# Editing an antibody against a Micromonospora cytoplasmic protein

Our target was a cytoplasmic protein from Micromonospora: MATFDEWLTAYDVVYRALPATSDLACPNCGHRTLRIVFTARPAAAEGYVSFWCDTCLEGIYVSRAPVPPGVTARSTDEPSEERNRGIPDYRLVT

Our starting antibody Fv, numbered sequentially along each chain, was this: VH: QVQLVQSGAEVKKPGSSVKVSCKASGGTSSSLIVHWVRQAPGQGLEWIGRIFDLIDFINYNQKFKGRATITADKSTSTAYMELSSLRSEDTAVYYCARLVSTSTGFTYYWGQGTLVTVSS VL: QIQLTQSPSSLSASVGDRVTITCSASSSVNGIYWYQQKPGKAPKAWIYYTSKLQSGVPSRFSGSGSGTDYTLTISSLQPEDFATYYCQQSSYESTTFGGGTKVEIK

Computed backbone of the complex, before any changes:
């Protein structure tokens, strides 16, 4: 299984490319199905990040990150089903 | 492509502090992901801590908590490790290391090492 | 907090011997990195993701394992393989190294 450092390294690559799409292989399974979703309070410059692979359903959670220019964050004011749409119940890598 | 260049060797007295630098090049310019590891003469590798500057994630080996301080300067792509209250048992080569994604997998790049000698 | 115990701490072997080094974790880890270190030099990345060889590493090296138990094997020891080998894990809480295994010529 991929290590926590490998997941953070993948996150760094994807984050730095935003808003451009990254076609990076999942550090765990090699499929190109990495997903990233930011959620923030309205007008906040920072939010939390869900980062996972849609194929192997593993990933990390970043509790606080600046939302890059050109990236649309979901609002914490939305109901949880709207905030979490398309985010599976993936396993957090430790 | 990735290079890690460390500051030069230092000789220190017990009770003082040392600050070792590690300049990264050939990687991304806005973030630093760096581990610090030391090796005393004839001994194994000992992890001190790591910094993922992008997300303000810093953690330390409990052994060094309160004595080690890891920082980064994004403008110069340089990470630092400061160790205070030095003792003779802190004599070691101090390494920085960075995990990098490659086209075929992952690798750790290591700096050349910085010898810190603590003697009276 | 995760401790890695390497076994043996040293071994003496002849050219051509099969050598096995073990790395046991105090709790389950996702995978192990292996490093080769020769005297006076920084460690070299050797095996990543438990079993994948770094570029330039000879095919006589292999890695395996899962959970708490991991191995590095050299199928036919060569003179250039005399070195110290370290295992490493990296988790959310910490990164740890094994104590090392020194491989010496008999």
């Amino acid at each position: 299984m991929a290590t926590f450092d490998e997941w953070l390294t993948a996150y760094d690559v994807v984050y730095r490319a935003l808003p451009a799409t990254s076609d990076l292989a999942c550090p765990n399974c090699g499929h190109r199905t990495l997903r990233i979703v930011f959620t923030a309070r309205p007008a906040a410059a920072e939010g939390y990040v869900s980062f996972w692979c849609d194929t192997c359903l593993e990933g990390i959670y970043v509790s606080r990150a600046p939302v890059p220019p050109g990236v649309t964050a979901r609002s914490t004011d939305e109901p949880s089903e709207e905030r979490n749409r398309g985010i599976p119940d993936y396993r957090l890598v430790t | 492509q990735v290079q890690l260049v460390q500051s030069g060797a230092e000789v220190k007295k017990p009770g003082s502090s040392v600050k070792v630098s590690c300049k990264a090049s050939g990687g991304t310019s806005s973030s630093l992901i760096v581990h610090w590891v030391r090796q005393a003469p004839g001994q194994g590798l000992e992890w001190i801590g790591r910094i993922f500057d992008l997300i303000d994630f810093i953690n330390y080996n409990q052994k060094f908590k309160g004595r080690a301080t890891i920082t980064a300067d994004k403008s110069t792509s340089t990470a630092y490790m400061e160790l205070s209250s030095l003792r003779s048992e802190d004599t070691a080569v101090y390494y920085c290391a960075r995990l990098v994604s490659t086209s075929t997998g992952f690798t750790y790049y290591w700096g050349q090492g910085t010898l810190v000698t603590v003697s009276s | 907090q995760i401790q890695l115990t390497q076994s043996p701490s040293s071994l003496s072997a002849s050219v051509g011997d099969r050598v096995t080094i073990t790395c046991s974790a105090s709790s389950s880890v996702n995978g192990i990195y292996w490093y080769q270190q020769k005297p006076g030099k920084a460690p070299k990345a050797w095996i990543y993701y438990t079993s994948k060889l770094q570029s330039g590493v000879p095919s006589r090296f292999s890695g395996s394992g899962s959970g708490t138990d991991y191995t590095l094997t050299i199928s036919s020891l060569q003179p250039e393989d005399f070195a110290t080998y370290y295992c490493q894990q990296s988790s959310y809480e910490s990164t740890t190294f094994g104590g090392g295994t020194k491989v010496e010529i008999k």

Keep in mind that every structure and binding outcome here was predicted by computation, and none was measured in an experiment.

## 1. Light-chain S90M

We began with light-chain S90M, which was predicted to weaken binding sharply. This CDR-L3 serine had hydrogen-bonded to target D5. Methionine lay against target T3 and D5 but gave up that bond, and light-chain N30 lost its hydrogen bond to the backbone of target A2. A long, greasy side chain was probably a poor fit for such a polar spot, and the serine stayed.

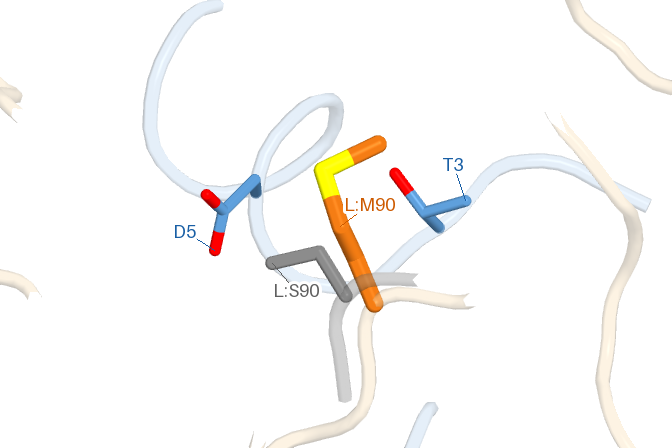
Light-chain S90M beside target T3 and D5, with the old side chain in gray, the new one in orange and target residues in blue. These views use one predicted model apiece and draw its polar contacts as dashes; the text goes by what most predictions agree on, which may be fewer bonds.

## 2. Heavy-chain R50Y

With heavy-chain R50Y, in CDR-H2, the modelled interaction got weaker. Think about the charges: arginine had formed a salt bridge with target D5, whereas neutral tyrosine only grazed target F4. Heavy-chain I55 gained contact with target A65, but heavy-chain L54 and F57 lost some packing, and light-chain S90 lost its bond to target D5. Removing the aspartate's positive partner was the likeliest cause, and arginine remained.

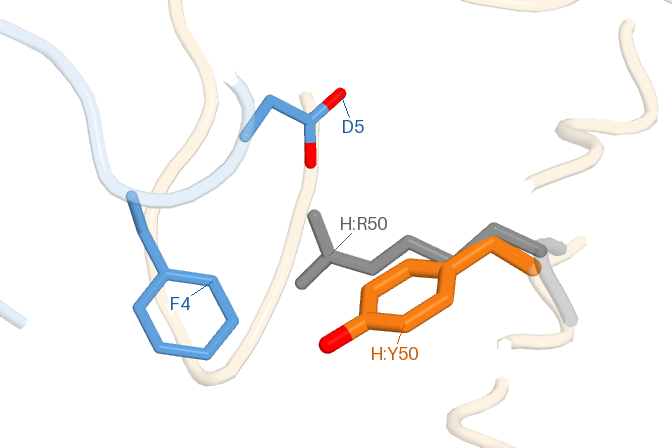
Heavy-chain R50Y with target F4 and D5.

## 3. Heavy-chain S101T

Heavy-chain S101T left predicted binding about where it was. Serine, in CDR-H3, had only brushed target T9, and threonine, with its extra methyl group, settled against it. That closer contact apparently counted for little, so the starting antibody was still the best design so far.

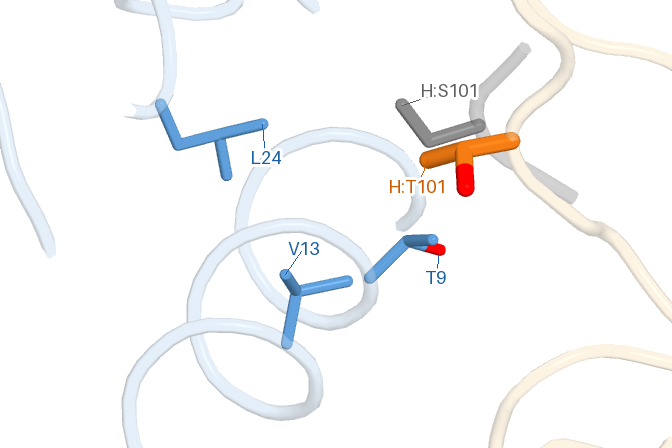
Heavy-chain S101T near target T9, V13 and L24.

## 4. Light-chain S91I

Light-chain S91I was predicted to weaken binding. The CDR-L3 serine had made glancing contact with target F4 and T94, and isoleucine rested more firmly on T94. You might have expected that to help, and the contacts alone did not explain why it hurt. The edit was dropped.

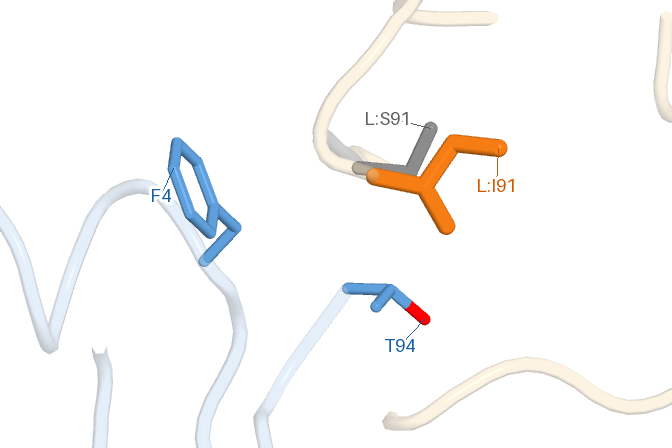
Light-chain S91I alongside target F4 and T94.

## 5. Heavy-chain S101L

With heavy-chain S101L, the modelled interaction got stronger. Where serine had skimmed target T9, leucine reached target L24 and packed against it. Compare that with threonine, which had packed only on target T9. The longer hydrocarbon side chain plausibly helped by finding a hydrophobic partner. This mutant became the best design so far, and we carried the edit forward.

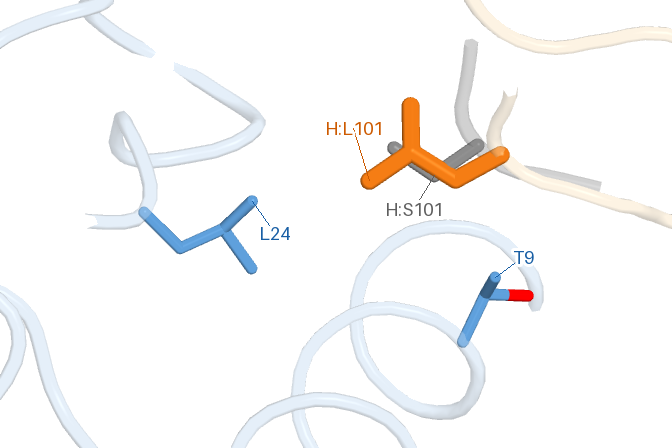
Heavy-chain S101L with target T9 and L24.

## 6. Heavy-chain F106A

Heavy-chain F106A made the modelled interaction much weaker. The CDR-H3 phenylalanine had spread its ring across target E6, T9 and P27, while alanine scarcely reached E6. Heavy-chain L101 picked up packing on target T9, and light-chain N30 a hydrogen bond to target R91, but these apparently could not make up for the missing ring. We kept phenylalanine.

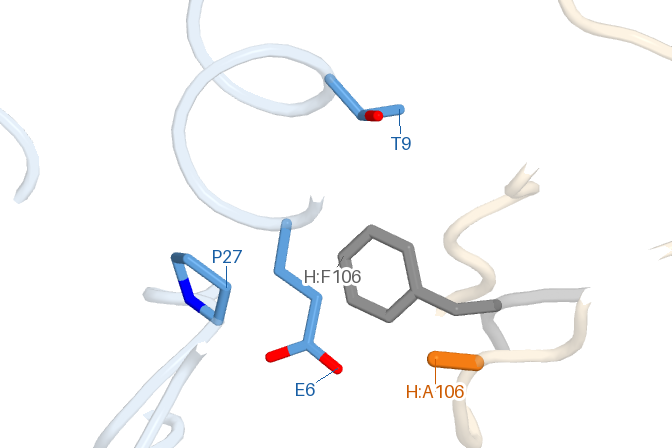
Heavy-chain F106A beside target E6, T9 and P27.

## 7. Heavy-chain I33L

Heavy-chain I33L, in CDR-H1, was predicted to strengthen binding. Isoleucine had leaned on target L8, and leucine kept that contact while adding target D5. These side chains are isomers, so the benefit probably came from shape, with the branch sitting farther from the backbone. Although heavy-chain L101 eased away from target L24, this mutant, carrying heavy-chain I33L+S101L, became the best design so far.

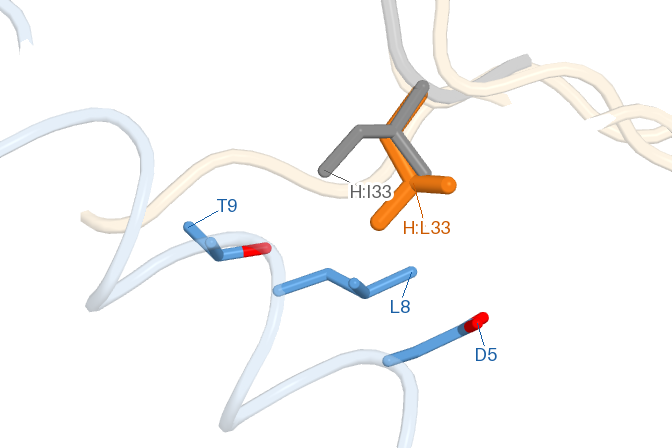
Heavy-chain I33L among target D5, L8 and T9.

## 8. Light-chain S91N

Predicted binding hardly moved with light-chain S91N. Asparagine, like serine, stayed at the fringe of target F4 and T94. Put this beside the isoleucine mutant, and the position seemed to accept a modest polar side chain more readily than a branched hydrophobic one. With nothing gained, serine stayed.

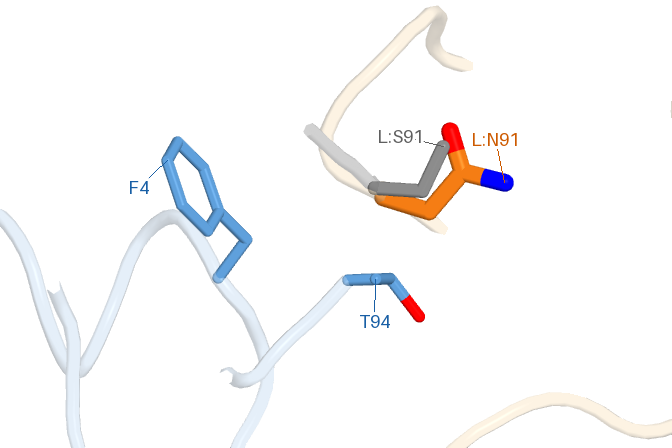
Light-chain S91N near target F4 and T94.

## 9. Light-chain G31S

Light-chain G31S made no appreciable difference to the modelled interaction. The CDR-L1 glycine had been just within reach of target M1 and T3. Serine added a hydrogen bond to the backbone of target M1, but next door, light-chain N30 stopped packing against target A2. The gain and loss may have cancelled, and the edit was not kept.

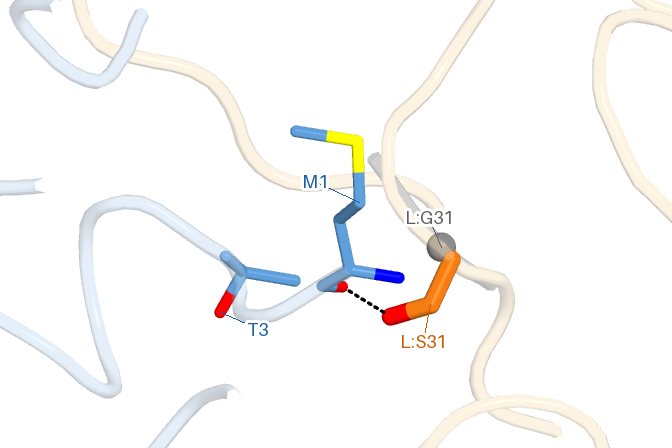
Light-chain G31S with target M1 and T3.

## 10. Heavy-chain L101P

The modelled interaction weakened with heavy-chain L101P. In the best design so far, leucine touched target T9 and L24 only lightly. Proline sat closer against target T9 but no longer reached L24. That shorter reach may have mattered, as may the constraint that proline's ring places on a loop's backbone. Leucine held its place.

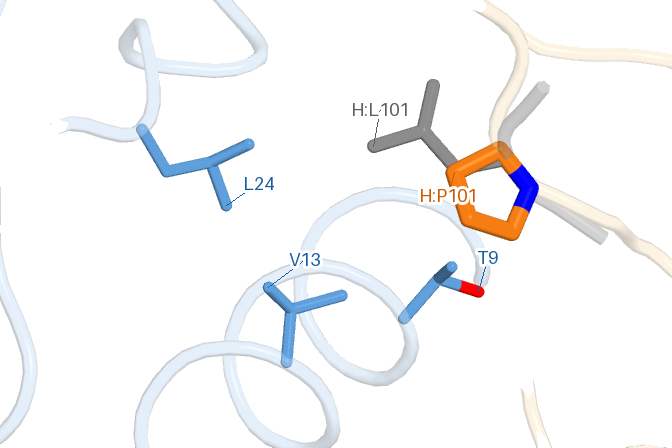
Heavy-chain L101P beside target T9, V13 and L24.

## 11. Light-chain K52R

Light-chain K52R, in CDR-L2, was predicted to leave binding essentially unchanged. Both side chains were positively charged, and neither made lasting contact with the target. Notice that heavy-chain L101 regained its packing on target L24 here, so tightening that contact did not guarantee an improvement. Lysine was retained.

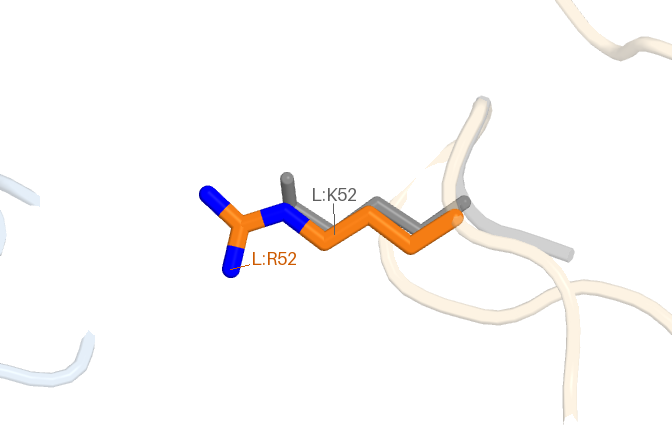
Light-chain K52R, with no target residue close enough to be drawn.

## 12. Heavy-chain L101W

After heavy-chain L101W, the modelled interaction was about as strong as before. Tryptophan turned leucine's light contacts with target T9 and L24 into fuller packing, and heavy-chain I55 gained contact with target Y11. One reading of all the mutants at this position was that reaching toward target L24 helped, while further bulk added nothing. We stayed with leucine.

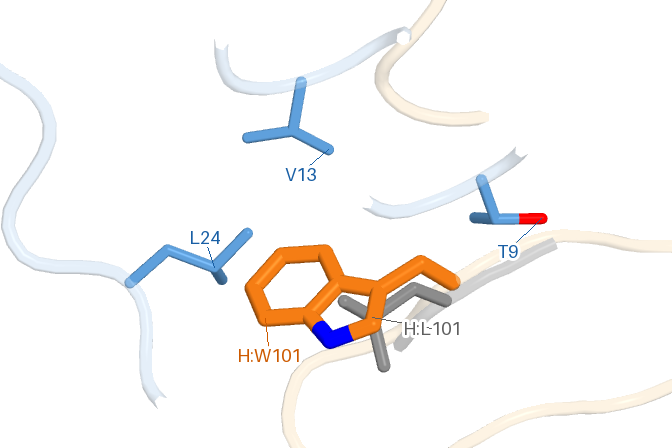
Heavy-chain L101W with target T9, V13 and L24.

## 13. Light-chain G31L

Light-chain G31L was predicted to weaken binding greatly. Unlike glycine, leucine pressed against target M1, A2 and T3. Light-chain Y49 also gained packing on target E6, as did heavy-chain L101 on target L24.

But consider the neighbours. Light-chain N30 lost its backbone-to-backbone hydrogen bond with target M1 and its packing on target A2, and light-chain Y33 stopped packing on target E6. Where the smaller serine had been tolerated, leucine probably crowded the target's N-terminus out of position. Glycine remained.

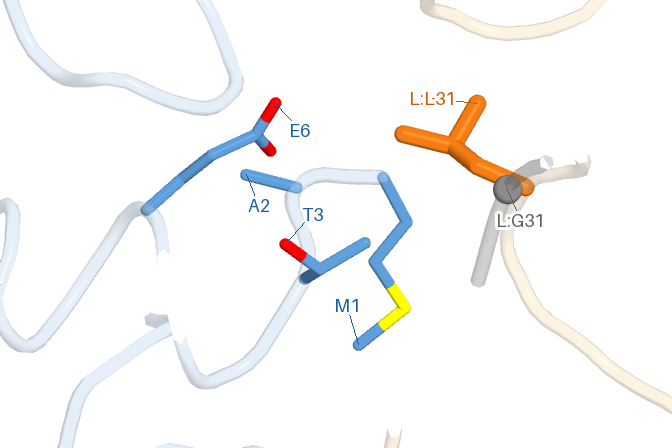
Light-chain G31L beside target M1, A2, T3 and E6.

## 14. Light-chain S90D

With light-chain S90D, predicted binding held roughly steady. Serine had hydrogen-bonded to target D5. Aspartate bonded to target T3 and the backbone of target F4 and D5, and packed against T3 and D5, but it also brought its negative charge close to that of D5. Repulsion may have offset the new bonds. Recalling methionine, we could infer that this site preferred a short side chain able to hydrogen-bond. The edit was not carried forward.

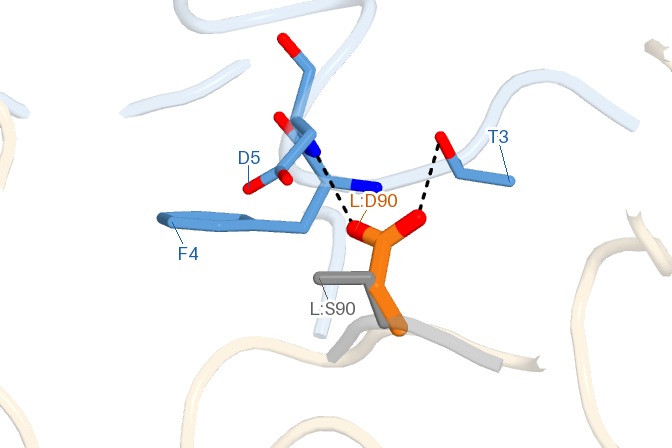
Light-chain S90D among target T3, F4 and D5.

## 15. Heavy-chain S31G

Heavy-chain S31G had little effect on the modelled interaction. The CDR-H1 serine had hydrogen-bonded to target D12, and glycine bonded to the same residue through its backbone. The side chain seemed dispensable when the main chain could do the job, but the swap offered no advantage and was set aside.

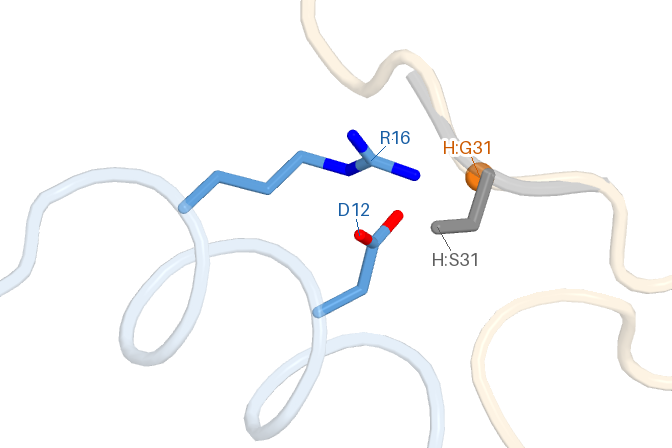
Heavy-chain S31G near target D12 and R16.

## 16. Heavy-chain L54I

Heavy-chain L54I gave a weaker modelled interaction. The CDR-H2 leucine had nestled against Y11, D12 and Y15 on a target helix. Isoleucine kept target Y15 and picked up R16, but let go of Y11 and D12. Branching nearer the backbone probably suited this surface less well, and we kept leucine.

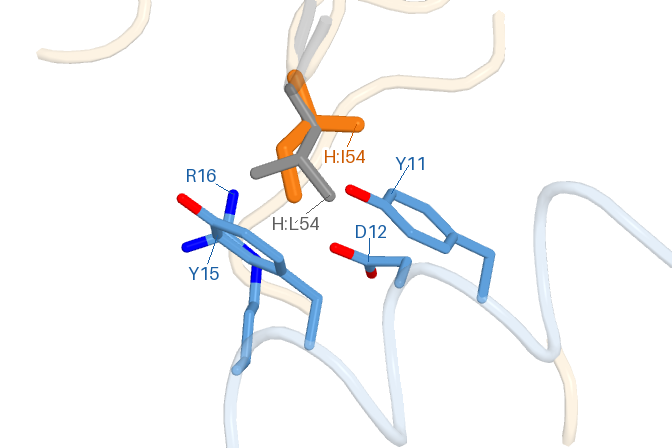
Heavy-chain L54I alongside target Y11, D12, Y15 and R16.

## What the predictions favored

So where did we end up? The best design overall carried heavy-chain I33L+S101L and was predicted to bind much more strongly than the starting antibody, with a confidently modelled interface.

Its sequence was this: VH: QVQLVQSGAEVKKPGSSVKVSCKASGGTSSSLLVHWVRQAPGQGLEWIGRIFDLIDFINYNQKFKGRATITADKSTSTAYMELSSLRSEDTAVYYCARLVLTSTGFTYYWGQGTLVTVSS VL: QIQLTQSPSSLSASVGDRVTITCSASSSVNGIYWYQQKPGKAPKAWIYYTSKLQSGVPSRFSGSGSGTDYTLTISSLQPEDFATYYCQQSSYESTTFGGGTKVEIK

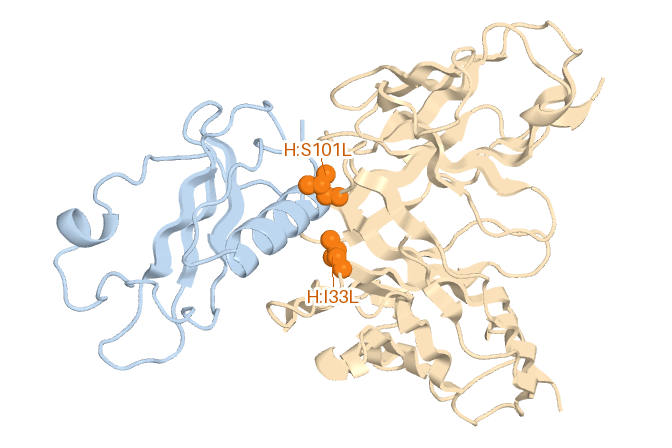
The whole final complex, with the target in pale blue, the binder in pale orange and the side chains changed by heavy-chain I33L+S101L as orange spheres.

First, the predictions favored polar partners around target D5: a positive charge at heavy-chain 50 and a short hydrogen-bonding side chain at light-chain 90. Heavy-chain H35 and Y108 also bonded to that aspartate, and light-chain Y33 to target E6, although no mutant tested them.

Second, they favored well-shaped hydrophobic side chains along the target's helical face. That meant leucine over isoleucine at heavy-chain 33 and 54, the large ring of heavy-chain F106, and enough length at heavy-chain 101 to approach target L24, for which leucine sufficed. Third, they favored a tiny residue at light-chain 31, probably leaving room for light-chain N30 to pair with the backbone of target M1.

Finally, they argued against methionine at light-chain 90, isoleucine at light-chain 91, leucine at light-chain 31 and proline at heavy-chain 101. Each made new packing contacts, and each weakened predicted binding. Against this target, the predictions favored added packing only where it fitted the surface and left the key polar contacts in place.